Binder design against a universal stress protein from Burkholderiales

Target sequence: MYKKILVPTDGTPLSEDVFAAAIDLARAIPGCQILGLSVIVPIHFSPFDGMSPATVQEHEKHLDSHAQKYVGMLKAVADTAGVPCEVLVTKSPSPSSEIVRVAKDYGCDLIFMASHGRKGLNRLFLGSETQKVLAQSTVPVLVHK

Starting binder sequence: MKLREEDNKYEAELYANIDEDIGMMLHFSASKDNKEEFIKKIIKGLEKVEEIMEALKKKKKNQ

Predicted complex (target, then binder):
């Protein structure tokens, strides 16, 4: 029986449908909870980037603000639906590896992600990050179409 | 289901259509020296697919 669903976000605006679907699934599974995850990719600058330290700081604040907003949206919807939910914001140069690590370290037995593709005739098109998660994951990956 | 064989392991990927909005994907691998473990992983994966499908059937009945 599934007990904890990891719901990662890559910061895209498609999250609301995925959140609703993940919460609906968790409600259908007795005792199931959700862990919301947003992974921030650290910004590294070199002399060739042309960016100042102040500009780097501003971009990092925006990334953190967006990550907090996305996990907060999931938490709010889960709270309204009565589904236990915790949220986490982490930093990693590899979102796919971090998603797999968090699933393992936090005892998640299911990952629920967006496809980020369009439906083909009879095939789901997967985004590159979702494909990387699938290749590394030891738990099943649900994909919202 | 995609099955492939590499130098020293078996690998498989399974895709299941759960409903109109949700697909489920699993990846399996095991050493070539442990074919029975590979088969056991696939059987366990199919059981996991059934669990999700049953949970969502109960949700639809309650709607």
């Amino acid at each position: 029986m599934y007990k904890k669903i990891l719901v990662p976000t890559d910061g895209t605006p498609l999250s609301e449908d995925v959140f609703a679907a993940a919460i609906d699934l968790a409600r259908a599974i007795p005792g199931c909870q959700i862990l919301g995850l947003s992974v921030i990719v650290p910004i590294h600058f070199s002399p060739f980037d042309g960016m100042s330290p102040a500009t780097v700081q501003e971009h990092e604040k925006h990334l953190d603000s967006h990550a907090q907003k996305y996990v907060g949206m999931l938490k709010a919807v889960a709270d309204t639906a009565g589904v236990p939910c915790e949220v986490l914001v982490t930093k990693s140069p590899s979102p796919s590896s971090e998603i797999v690590r968090v699933a393992k370290d936090y005892g998640c037995d299911l990952i629920f992600m967006a496809s980020h593709g369009r439906k083909g005739l009879n095939r789901l098109f997967l985004g590159s990050e979702t494909q990387k998660v699938l290749a590394q994951s030891t738990v099943p990956v649900l994909v919202h179409k | 289901m995609k099955l492939r064989e590499e130098d020293n392991k078996y690998e498989a990927e399974l895709y299941a259509n759960i409903d109109e909005d949700i697909g489920m994907m699993l990846h399996f691998s095991a050493s070539k020296d442990n074919k029975e473990e590979f088969i056991k992983k696939i059987i366990k994966g199919l059981e996991k697919v059934e669990e999700i499908m049953e949970a969502l059937k109960k949700k639809k009945k309650n709607q």

Every structure and binding effect described here is a computational prediction, not a measurement.

Is L26I likely to strengthen binding? No, it is probably neutral. On the binder's second strand, leucine and isoleucine both rest against target Pro140, as suits their similar size and greasiness. Binder Ile52 also reaches target Leu142, but the starting design stays.

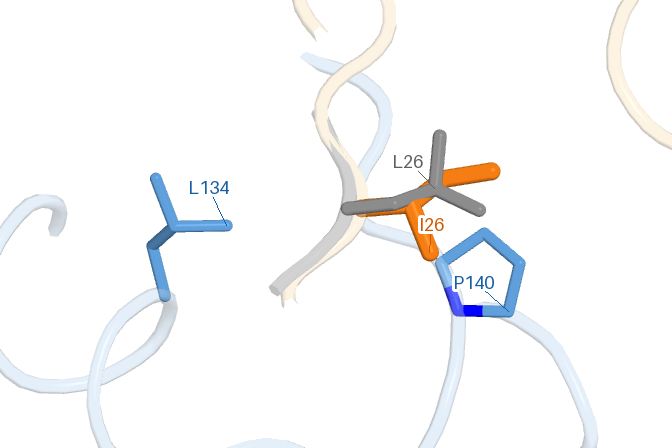
L26I beside target Leu134 and Pro140, with the old side chain gray, the new one orange and target residues blue. These views use one predicted model apiece and draw its polar contacts as dashes; the text follows the consensus of the predictions, so the two can differ.

What is the call on E51V: keep, cut or indifferent? Indifferent; predicted binding is flat, so the substitution is left behind. Glu51, in the binder's helix, only grazes target Met1 and Tyr2, whereas nonpolar valine settles against Tyr2. Binder Ile52 gains target Leu142, but binder Asp19 loses its backbone hydrogen bond to target Lys145.

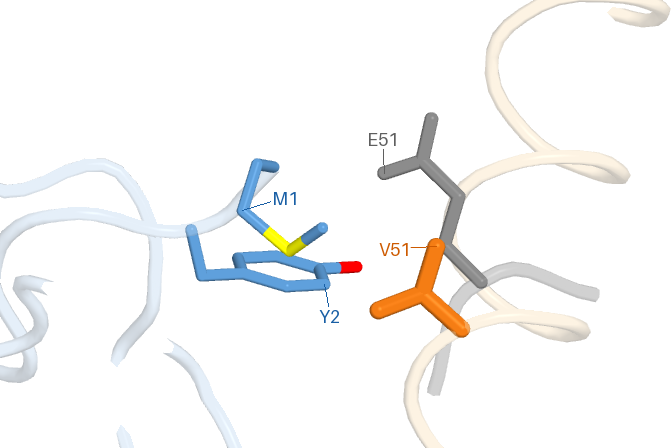
E51V with target Met1 and Tyr2.

Which direction does binding move with M24A+K48M? Nowhere; the prediction stays flat, and neither is retained. Binder Met24, on the second strand, lies against target Pro140 and Leu142, while the short alanine merely brushes Val141 and Leu142. In the helix, Met48 keeps lysine's contact with target Pro140 but loses Tyr2. Neither original side chain appears essential.

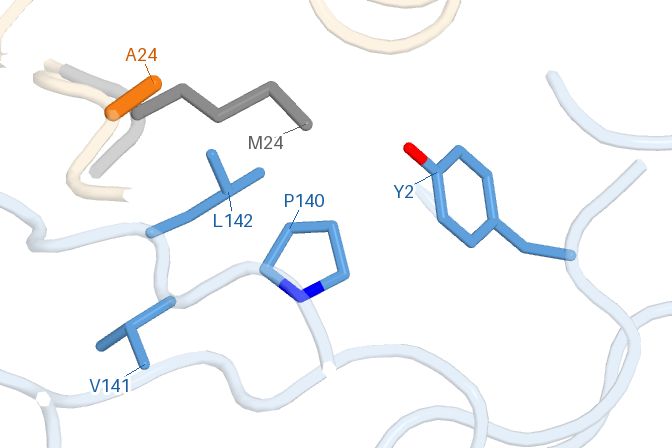
M24A with target Tyr2, Pro140, Val141 and Leu142.

What does D21Y+G23Y do to binding? It leaves predicted binding unchanged and is set aside. Binder positions 21, in a loop, and 23, on the second strand, keep their backbone hydrogen bonds to target Lys145 and Val143, which need no particular side chain. The Tyr23 ring adds packing against target Leu126, Val143 and Lys145, while binder Asp19 loses its bond to Lys145.

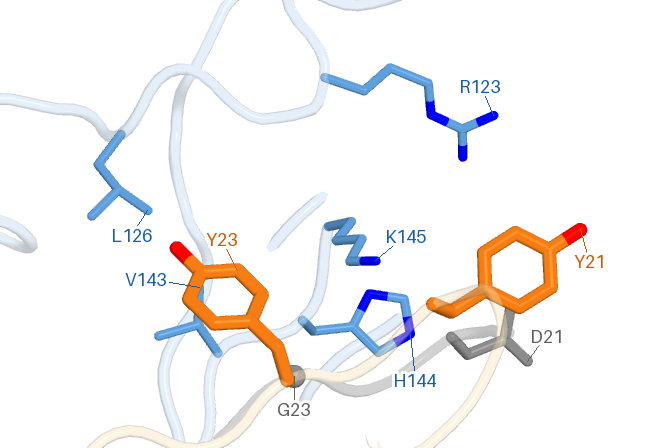
D21Y+G23Y with target Arg123, Leu126, Val143, His144 and Lys145.

In your view, is A55I a gain or a loss for binding? A predicted gain. Ala55, in the binder's helix, hardly reaches target Ala28 and Ile29, but isoleucine presses against both. The larger branched side chain probably fills a hydrophobic gap, and this mutant becomes the best design so far.

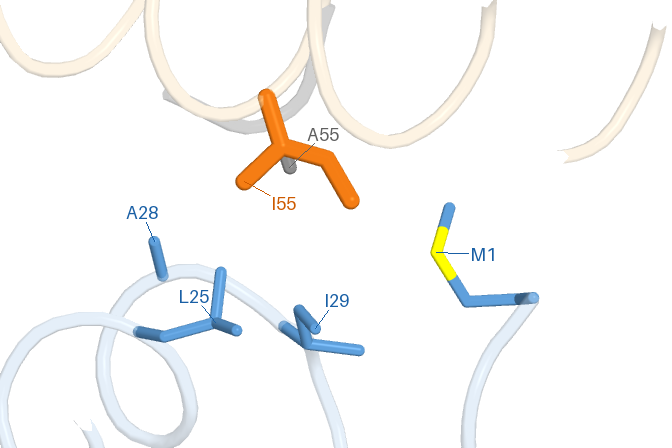
A55I with target Met1, Leu25, Ala28 and Ile29.

Is L26D+I55L+K59R likely to strengthen binding? No, it probably weakens it, and the mutant is dropped. Beforehand, binder Leu26 touches target Pro140, Ile55 touches Ala28 and Ile29, and Lys59 touches Asp24. The mutant cannot be placed on the target with confidence, so its contacts are unknown. Putting a charge beside nonpolar Pro140 is a plausible cause, but any of the three could be responsible.

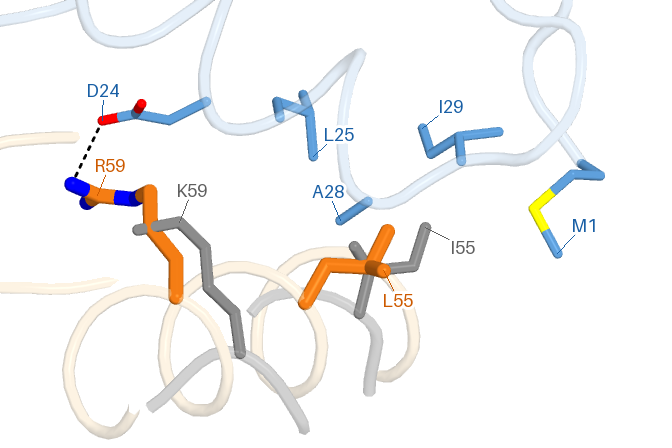
I55L and K59R with target Met1, Asp24, Leu25, Ala28 and Ile29.

Should D21K+E51M+K59N be kept or cut, or does it make no difference? No difference; computed binding is flat, so none carries forward. Binder position 21 keeps its backbone bond to target Lys145 despite the reversed charge. Along the binder's helix, position 51 trades target Tyr2 for Met1, and position 59 trades Asp24 for Ala28.

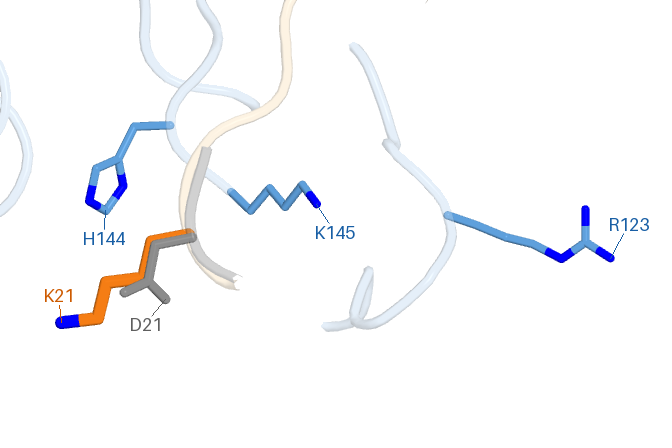
D21K with target Arg123, His144 and Lys145.

Which way does binding move with E51K? Downward, by prediction, so Glu51 stays. This binder helix position shifts from target Tyr2 to Met1. Methionine made the same shift in a neutral mutant, so the contacts alone do not explain the loss. Lysine's positive charge may sit poorly near the target's amino terminus.

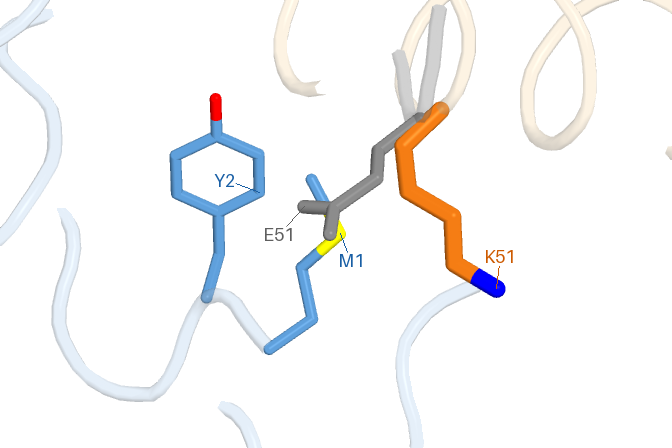
E51K with target Met1 and Tyr2.

How does E20S affect binding? Modelled binding is unchanged, and the substitution is not adopted. Glutamate and serine in this binder loop both only skim target Lys145, so the negative charge seems to contribute little. Binder Ile22 also loses contact with target Leu142, without evident cost.

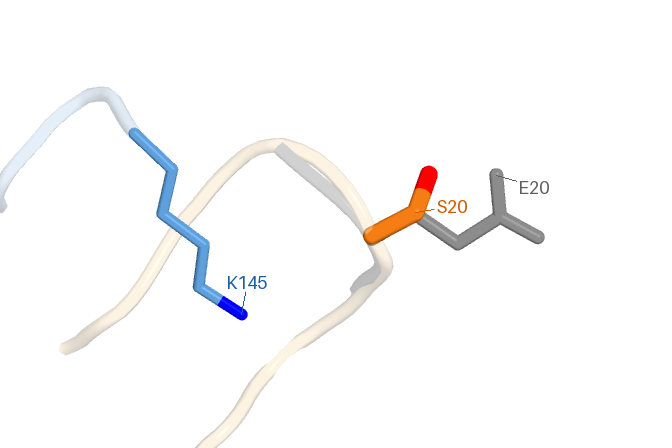
E20S with target Lys145.

Would you call D21N a gain or a loss? Seemingly neither; the prediction is a wash, and Asp21 remains. Asparagine removes the charge from this binder loop position but preserves the backbone bond to target Lys145, as tyrosine and lysine did. Elsewhere, binder Ile52 slips off target Leu25.

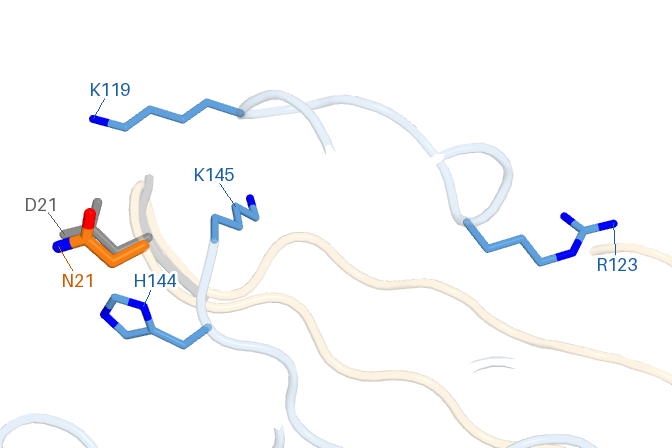
D21N with target Lys119, Arg123, His144 and Lys145.

Is N17Y likely to strengthen binding? No, it is predicted to weaken it and is discarded. Asn17, on the binder's first strand, hydrogen-bonds to target Lys145. With tyrosine there, no reliable arrangement of the complex emerges. The bulky ring may not fit where a small polar group meets the lysine.

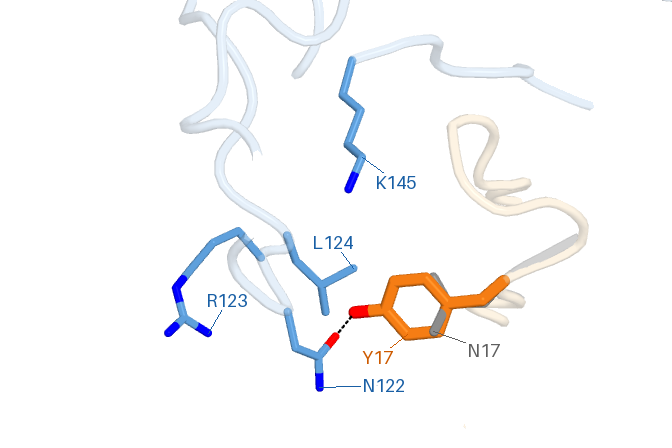
N17Y with target Asn122, Arg123, Leu124 and Lys145.

Keep, cut or indifferent on I52M? Keep; predicted binding improves, making this the best design so far. In the binder's helix, Ile52 contacts target Tyr2 and Leu25, and methionine holds both while adding Leu142. Binder Lys48 loses its backbone bond to Tyr2 and its packing on Pro140. Isoleucine also reached Leu142 in several neutral mutants, so the benefit may lie in how the flexible methionine fits this hydrophobic patch.

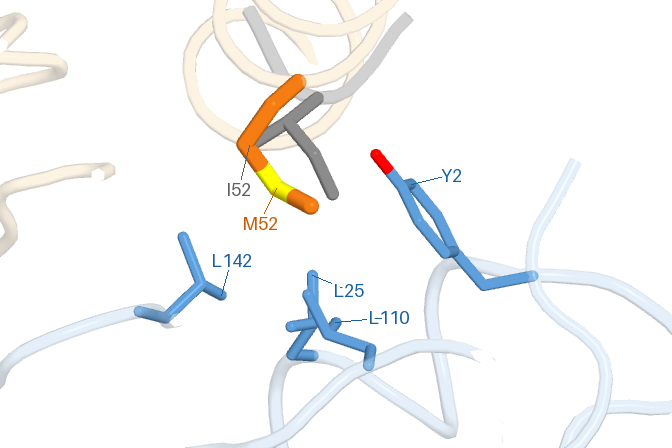
I52M with target Tyr2, Leu25, Leu110 and Leu142.

Where does binding go with Y15E+N17D+L26I? Nowhere; it is predicted to stay flat, and the set is passed over. On the binder's first strand, Glu15 gives up tyrosine's packing on target Leu134 for a salt bridge to Arg123, and Asp17 turns the hydrogen bond with target Lys145 into a salt bridge. Binder Ile26 stays on target Pro140, and binder Lys48 regains its contacts. Lost hydrophobic packing, along with binder Asp19's lost backbone bond to Lys145, may offset these additions.

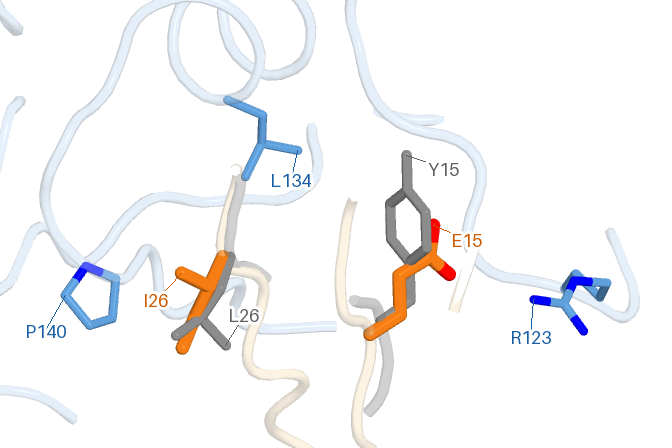
Y15E and L26I with target Arg123, Leu134 and Pro140.

What does K59Q do to binding? It leaves computed binding where it was, so lysine stays. Late in the binder's helix, Lys59 lies against target Asp24 and Ala28. Glutamine loses Ala28 but still touches Asp24 and hydrogen-bonds to its backbone. A positive charge appears unnecessary here, even beside an aspartate.

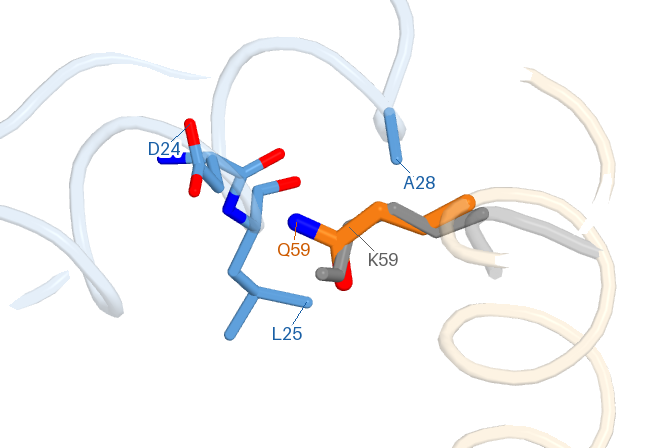
K59Q with target Asp24, Leu25 and Ala28.

Is N17D+M25A a gain or a loss, would you say? A gain in the prediction, and both join the best design so far. Binder Asp17 replaces a hydrogen bond to target Lys145 with a salt bridge. On the binder's second strand, Ala25 gives up methionine's contacts with target Leu126 and Val143 but keeps Leu134 and the backbone bond to Val141. Binder His27 now meets target Ala135. Charge pairing or a closer fit of the trimmed strand could help, but neither substitution is tested alone.

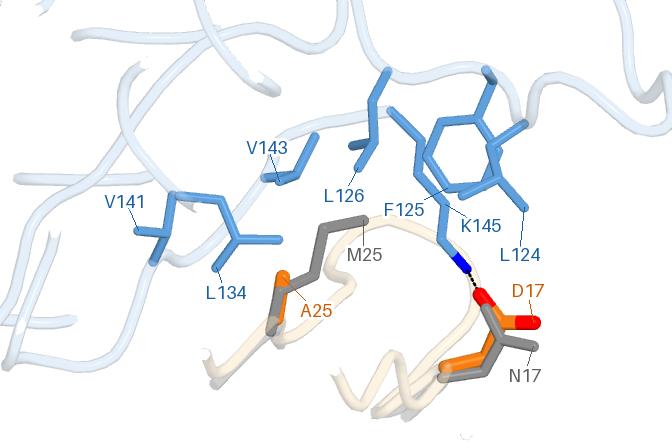
N17D+M25A with target Leu124, Phe125, Leu126, Leu134, Val141, Val143 and Lys145.

Is L26I+L56W+K59I likely to strengthen binding? Yes, likely, and this mutant becomes the best design so far. Binder Ile26 remains on target Pro140. In the binder's helix, Leu56 scarcely touches target Leu25, whereas the broad tryptophan ring covers Ala21, Leu25 and Phe112. Ile59 keeps lysine's contacts with target Asp24 and Ala28 and adds Leu25, while binder Gln63 gains a hydrogen bond to Asp24. Since L26I alone was neutral earlier, the added hydrophobic packing from the helix probably matters most, though its two substitutions cannot be separated.

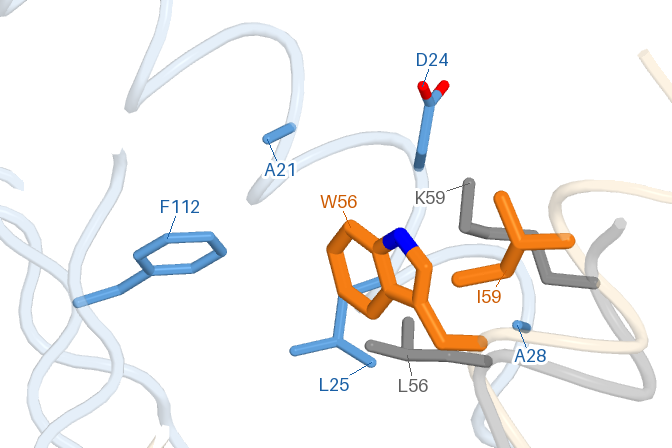
L56W and K59I with target Ala21, Asp24, Leu25, Ala28 and Phe112.

What is your call on K48A: keep, cut or indifferent? Indifferent; expected binding is flat, and lysine stays. In this design, Lys48 on the binder's helix only brushes target Tyr2 and Pro140, and alanine only brushes Tyr2, so there is little to lose.

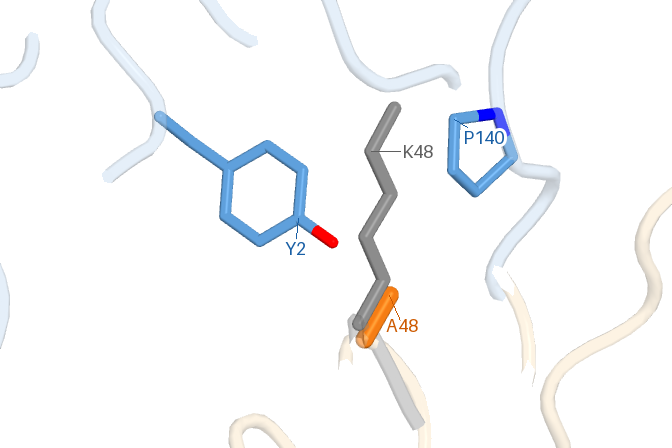
K48A with target Tyr2 and Pro140.

The best design overall carries N17D+M25A+L26I+I52M+A55I+L56W+K59I. It is predicted to bind far better than the starting design, with a confidently modelled interface.

Final binder sequence: MKLREEDNKYEAELYADIDEDIGMAIHFSASKDNKEEFIKKIIKGLEKVEEMMEIWKKIKKNQ

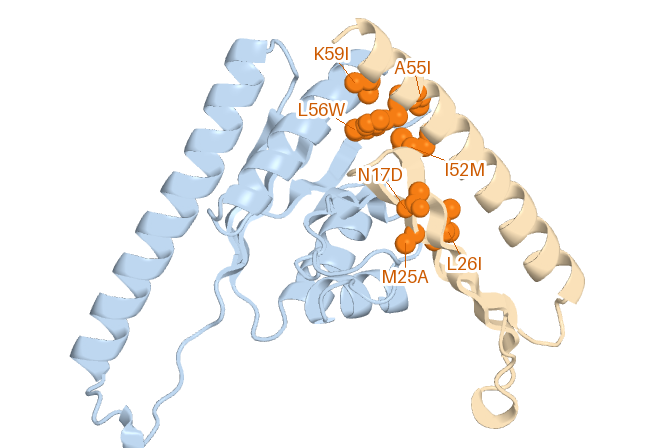
The whole final complex, with the target pale blue, the binder pale orange and side chains that differ from the start as orange spheres.

The predictions favor a binder that pairs a strand with the target's last strand and lays a hydrophobic helix alongside. Backbone hydrogen bonds join binder positions 21, 23 and 25 to target Lys145, Val143 and Val141. Position 21 tolerates varied side chains, and alanine suffices at 25. Nonpolar side chains at binder positions 22, 24 and 26 cover target Phe112, Pro140 and Leu142, although 24 can shrink. Binder position 17 suits a small polar or acidic partner for target Lys145.

On the binder's helix, the predictions favor ample nonpolar side chains: methionine at 52 against target Tyr2, Leu25 and Leu142, isoleucine at 55 against Ile29, and, as a pair, tryptophan at 56 and isoleucine at 59 around Leu25. Binder positions 20 and 48 seem to matter little. The predictions disfavor tyrosine at 17, lysine at 51 and the combination L26D+I55L+K59R, and they do not always reward extra contacts or salt bridges.